Designing a minibinder for a bacterial PilZ domain-containing protein

Target sequence: MPPAVYERERRSSRVFMRIRVLLAGKNQQGRRFRHVCETIVISAHGALLYFDQDLEMGSILVLTNPFTADEQECRVVYVGEDSDKGRRVGIEFVTPAPRFWGIEFTHPDWAPAQGGSLRGN

Starting binder sequence: QKELSDEKIDLLIDWVDTFIDGQKEVLSYFNKNSKYRKENPEAEKIYKEIKKLIKEAEKLKKKDPKLSKKEKREIYKEYAEIYKKFVKLQLKLQ

Here is the predicted structure of the unmutated complex.
């Protein structure tokens, strides 16, 4: 069986968690930045976060989690519209980083949210 | 394991309030759903553990604002352990 089919449930395993991280790279105007951002959702494959600067889809950024001292390259995969809470930006790790968030995302501890949210999710 | 620069440690110490606020939002949900907690003993255990972690984090927040470099690195280590415990508990709630 292809790993992608087997891993789809893990990629859909998302956790609503606000974590402050450092995001560094170049914005659409070519200016370098290094900004503290706050996540909305995290997963084994990346995060959704608020970030106010214009980013180009597909650009490569560096994300740092100061709680774990991990630093990883990530790719912009979604840029949302501005809102009263800021602009939502989706990123995906370029290389798998299973310990980036301070735990390893594994199958048994997060059954799908609908069916088992308290029993060990 | 790579140690954080002093700049990143200063940012971590500034994050204490954001971390505490996030945990209090989780507790607010459980306060509004006390019937759910009474009917689910495992949920009550997790609720109590989150309260304990918030109190531990608040103790770190009360330290003097002019910390030495050594003291800041000690706080970072304590925060990293609390952070890991919180992430595990938060995942169990979802």
């Amino acid at each position: 069986m292809p790993p992608a089919v087997y891993e789809r449930e893990r990629r859909s395993s998302r956790v609503f968690m606000r974590i402050r991280v450092l995001l560094a790279g170049k914005n659409q105007q070519g200016r370098r930045f290094r900004h503290v951002c706050e996540t909305i959702v995290i997963s084994a494959h990346g995060a959704l976060l608020y970030f106010d600067q214009d980013l180009e889809m597909g650009s490569i950024l560096v994300l740092t989690n100061p709680f774990t001292a991990d630093e990883q390259e990530c790719r912009v995969v979604y840029v949302g519209e501005d809102s009263d809470k800021g602009r939502r930006v989706g990123i995906e790790f370029v290389t798998p980083a299973p310990r980036f968030w301070g735990i390893e995302f594994t199958h048994p501890d997060w059954a799908p949210a609908q069916g088992g949210s308290l029993r060990g999710n | 394991q790579k140690e954080l620069s002093d700049e990143k440690i200063d940012l971590l110490i500034d994050w204490v309030d954001t971390f505490i606020d996030g945990q209090k939002e989780v507790l607010s949900y459980f306060n509004k759903n006390s019937k759910y907690r009474k009917e689910n003993p495992e949920a009550e255990k997790i609720y109590k553990e989150i309260k304990k972690l918030i109190k531990e984090a608040e103790k770190l927040k009360k330290k003097d604002p002019k910390l030495s470099k050594k003291e800041k690195r000690e706080i970072y280590k304590e925060y990293a352990e609390i952070y890991k415990k919180f992430v595990k508990l938060q995942l169990k709630l979802q």

The target site combines strand residues, including M17, R18, I19 and R20, with loops carrying P66, F67, W101 and I103. The binder meets it mainly through helices 1 and 4. Every structure and outcome here comes from computation, not experiment. Each step mutates the working design, the best binder so far, and is compared with it.

Step 1. Are L to I at position 4 and Y to L at position 83 predicted to strengthen or weaken binding? Prediction: they weaken it. Binder L4 originally touches target A69. Binder Y83, on helix 4, lies against target I19, F67 and W101 and hydrogen-bonds to N65 and the W101 backbone. The variant cannot be placed reliably, perhaps because leucine lacks tyrosine's ring and hydroxyl.

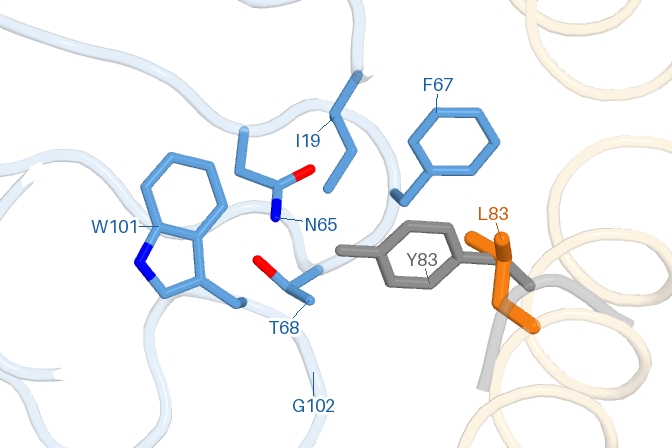
Y to L at position 83, overlaid on the earlier pose near target I19, N65, F67 and W101, with the old side chain gray, the new orange and target residues blue. In every panel, a dashed line is a polar contact in that particular model; the discussion ignores those that don't recur across predictions.

Step 2. Can you tell whether Y to R at position 83, K to E at 84 and F to L at 86 make a weaker binder? Prediction: yes, weaker. No dependable pose emerges. Binder K84 and F86 only graze the target beforehand, so the likelier cause is exchanging Y83 for a charged side chain in largely nonpolar surroundings.

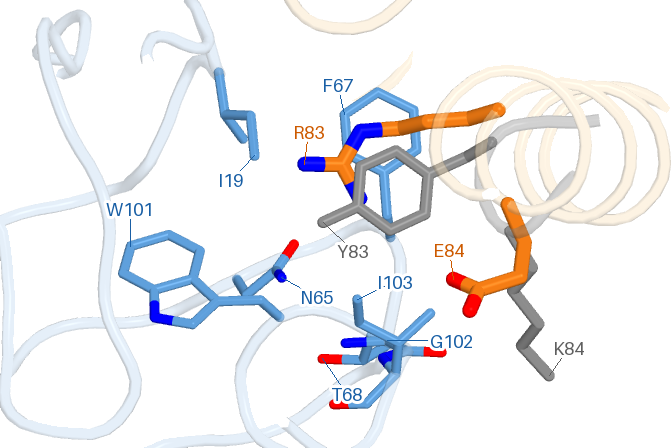
Y to R at position 83 and K to E at 84, overlaid on the earlier pose near target F67, W101 and I103.

Step 3. Do W to L at position 15, E to F at 42 and A to W at 43 enhance affinity? Prediction: no, they diminish it. The variant's placement is uncertain. Binder W15, on helix 1, spans target R20, V21, V36, P66 and F67, a patch probably too broad for leucine. The other two positions start away from the interface, though bulky replacements could disturb helix 3.

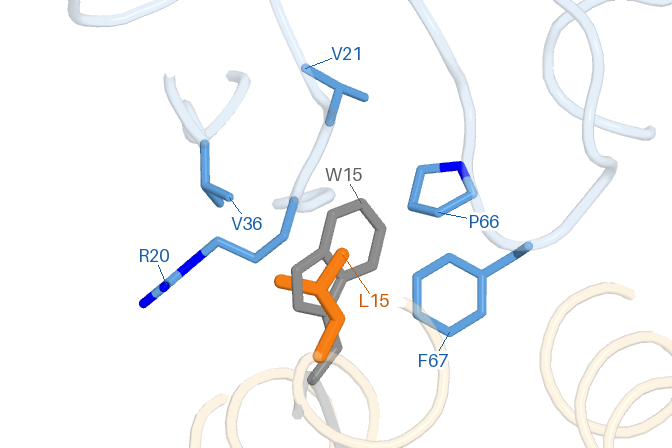
W to L at position 15, with target R20, V21, V36, P66 and F67.

Step 4. Will L to V at position 12 and K to E at 35 strengthen or weaken binding? Prediction: they strengthen it. The pose shifts, and binder V12 touches target P66 as well as F67, while position 35 makes no lasting contact. Binder E7 gains a salt bridge to target R34, and binder Y76 a hydrogen bond to the P66 backbone. The shorter valine may let helix 1 settle against this loop. Both mutations enter the working design.

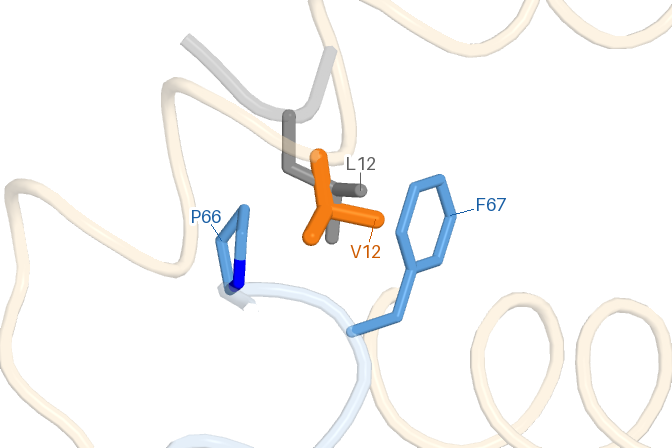
L to V at position 12, with target P66 and F67.

Step 5. Might Y to S at position 83, K to Y at 84 and Q to I at 94 make a weaker binder? Prediction: yes, much weaker. No reliable pose remains. Serine cannot fill the space of binder Y83, and the mutations also replace K84, which touches target G102, and Q94, which hydrogen-bonds to the target F16 backbone. Any could contribute.

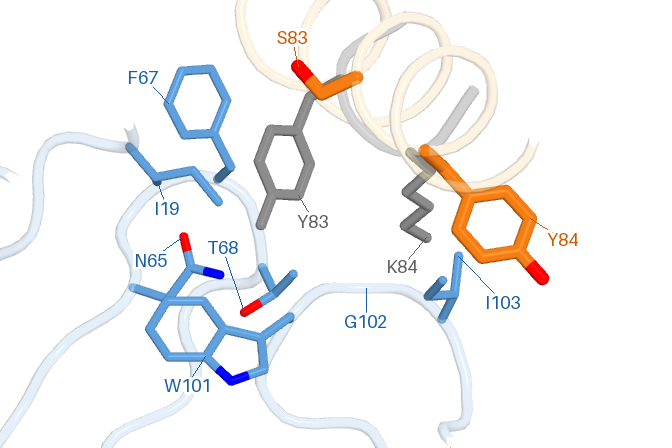
Y to S at position 83 and K to Y at 84, overlaid on the earlier pose near target N65, F67, W101 and G102.

Step 6. Is affinity enhanced by V to I at position 12, W to I at 15 and K to W at 88? Prediction: no, it is diminished. In a shifted pose, binder I12 loses target F67, and position 15 trades target R20 and F67 for V36 and P66. Binder W88 touches target I103, as lysine did. Losing the broad ring at 15 is again a plausible cause.

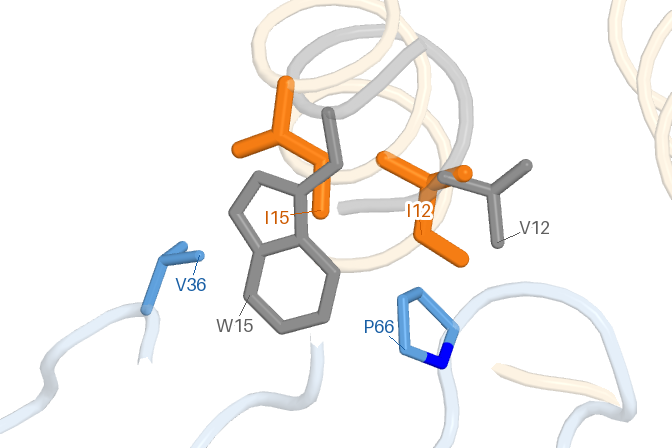
W to I at position 15 and V to I at 12, with target V36 and P66 and the old binder overlaid on the new pose.

Step 7. Are K to Q at position 84 and K to R at 88 predicted to strengthen or weaken binding? Prediction: they weaken it. Binder Q84 keeps target G102, but R88 only brushes target I103, where lysine sat firmly. The salt bridge from binder E7 also disappears, and either loss may matter.

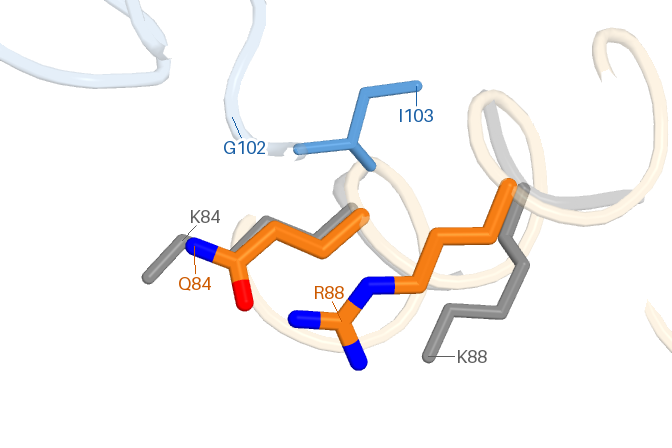
K to Q at position 84 and K to R at 88, with target G102 and I103.

Step 8. Can you tell whether K to Q at position 8, D to K at 14 and V to I at 87 make a weaker binder? Prediction: yes, weaker. Binder position 8 gives up target P66, A69 and a salt bridge to E71. Binder I87 adds target W101 to M17 and I103, while position 14 has no steady partner. The losses may outweigh the gain here.

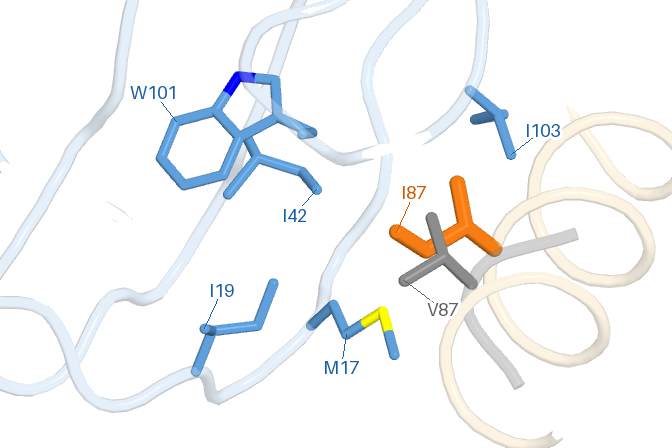
V to I at position 87, with target M17, W101 and I103.

Step 9. Do K to Q at position 8, F to L at 19 and K to R at 88 enhance affinity? Prediction: yes, they enhance it. Binder Q8 loses its contacts and R88 holds target I103. Position 19 moves from target M17 to F67, while binder W15 gains target L22 and binder T18 gains target R18. Leucine may let helix 1 fit better, although it is not tested alone. All three carry forward, including two from earlier unsuccessful combinations.

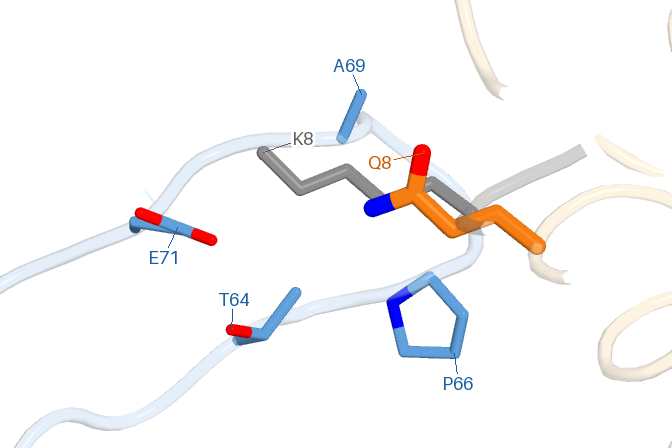
K to Q at position 8, with target T64, P66, A69 and E71.

Step 10. Will V to L at position 12, Y to Q at 83 and V to F at 87 strengthen or weaken binding? Prediction: they weaken it greatly. Binder Q83 retains only target F67, losing both of tyrosine's hydrogen bonds, and binder L12 loses target P66. Binder F87 reaches target V15 and I42 but drops F105, apparently too little compensation.

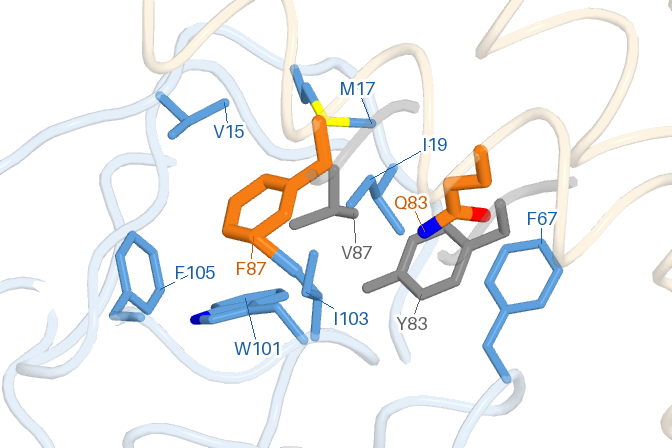
Y to Q at position 83 and V to F at 87, with target M17, I19, F67, W101 and I103.

Step 11. Might N to K at position 31 and A to L at 80 make a weaker binder? Prediction: not weaker; stronger, in fact. Binder A80, on helix 4, hardly reaches target F67, whereas leucine rests against the ring. Position 31 stays off the interface, so the added nonpolar contact is the likelier explanation. Both mutations are kept.

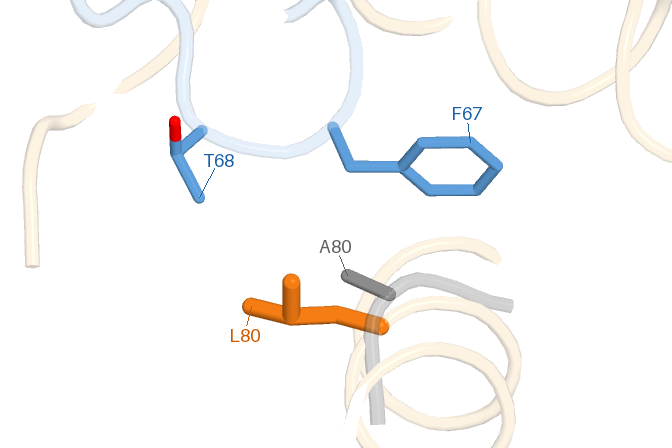
A to L at position 80, with target F67 and T68.

Step 12. Is affinity enhanced by L to A at position 19 and Y to F at 76? Prediction: no, it is greatly diminished. Binder position 19 loses target I19 and F67, and F76 lacks the hydroxyl that bonded to the target F67 backbone. The pose shifts, with binder A19 touching target M17 and bonding backbone to backbone with R18. These gains apparently cannot replace the hold on F67.

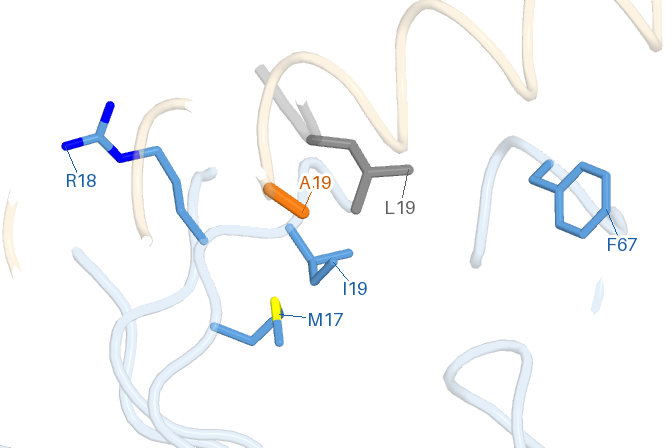
L to A at position 19, with target M17, R18, I19 and F67.

Step 13. Are E to L at position 42, L to E at 80 and Q to R at 94 predicted to strengthen or weaken binding? Prediction: they weaken it. Binder E80 only skims target F67, and a negative charge probably suits that ring poorly. Binder position 94 leaves target R14 and V15 to hydrogen-bond with S13. Position 42 remains off the interface.

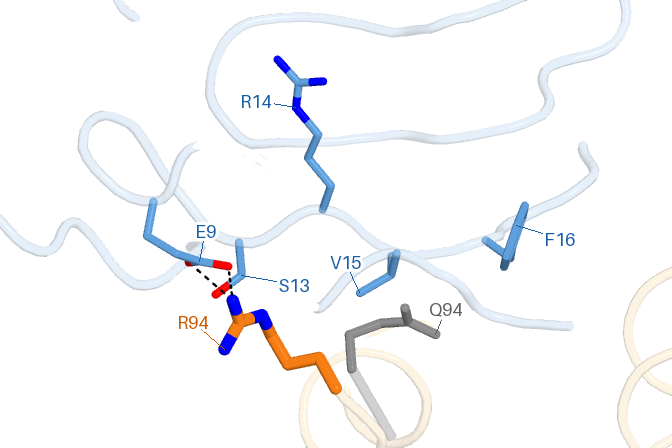
Q to R at position 94, with target S13, R14 and V15.

Step 14. Can you tell whether T to V at position 18, Y to R at 76 and R to E at 88 make a weaker binder? Prediction: yes, weaker. Valine matches threonine's shape but has no hydroxyl, and binder position 18 loses its hydrogen bond to target R20 along with contacts to I19 and E38. Binder R76 preserves the bond to the target F67 backbone, while binder E88 scarcely meets target I103.

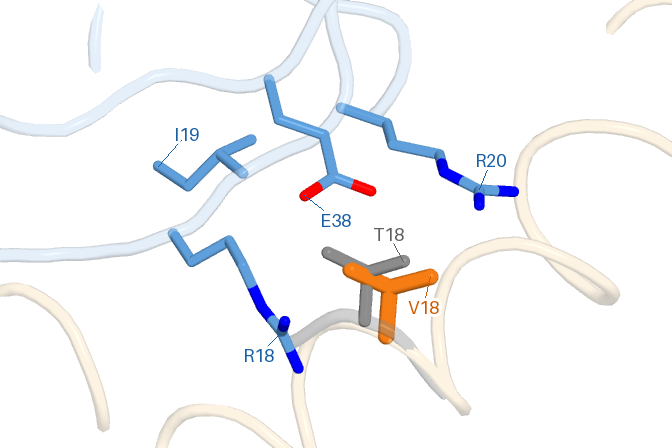
T to V at position 18, with target R18, I19, R20 and E38.

Step 15. Do L to I at position 11, S to N at 68 and V to I at 87 enhance affinity? Prediction: yes, they enhance it. Binder I87 adds target I42 while keeping M17, I103 and F105, suggesting that its extra carbon fills a nonpolar hollow. Binder I11 grazes target P66 and binder N68 has no steady partner. All three join the working design, with individual contributions unresolved.

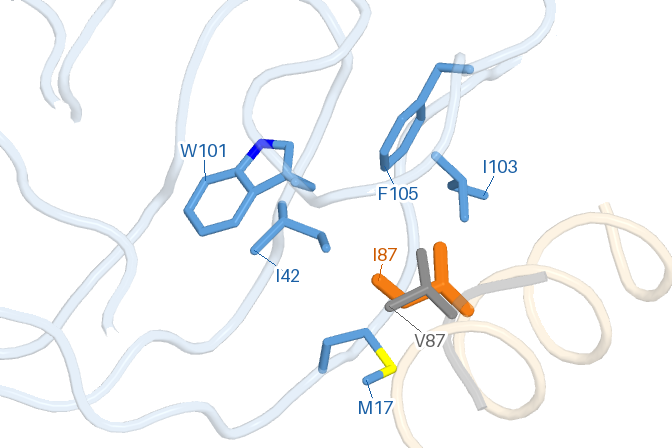
V to I at position 87, with target M17, I42, I103 and F105.

Step 16. Will K to Q at position 2 and T to W at 18 strengthen or weaken binding? Prediction: they weaken it. Binder position 2 loses target A69. Despite its size, binder W18 touches only target R20 and lacks threonine's hydrogen bond, suggesting that this spot prefers a small polar side chain.

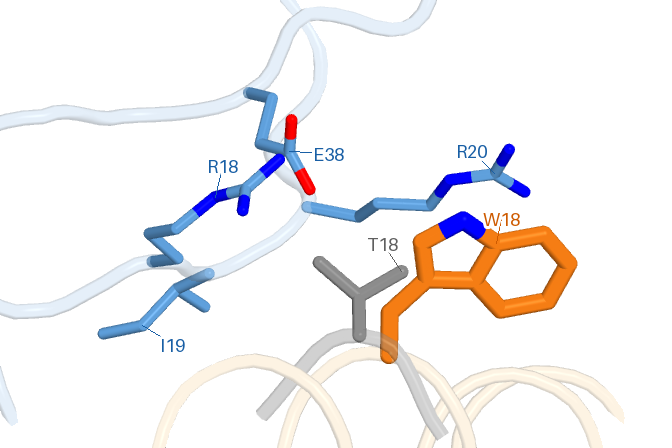
T to W at position 18, with target R18, I19, R20 and E38.

The best design overall comes from step 15. It is predicted to bind far better than the start, with a confidently modelled interface.

Final binder sequence: QKELSDEQIDIVIDWVDTLIDGQKEVLSYFKKNSEYRKENPEAEKIYKEIKKLIKEAEKLKKKDPKLNKKEKREIYKEYLEIYKKFIRLQLKLQ

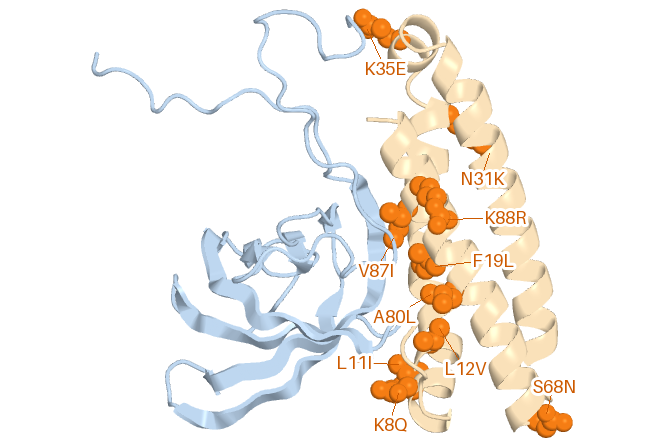
The final complex, with the target pale blue, the binder pale orange and side chains that differ from the start as orange spheres.

Because mutations come in groups, what this target wants is inferred. On binder helix 4, the predictions favor Y83 for its ring and hydrogen bonds, a hydrogen-bond donor at 76, and a mid-sized nonpolar residue such as I87 against target M17, I42, I103 and F105. On helix 1, they favor a broad W15 and a small, polar T18 beside target R20. Binder V12, L19 and L80 supply nonpolar cover for target F67. The untested binder E25 and L91 add a salt bridge to target R18 and packing against target V15 and F105, respectively.

The predictions argue against replacing binder Y83, shrinking W15, swapping T18 for a nonpolar residue, cutting position 19 to alanine, or putting a negative charge at 80, beside target F67.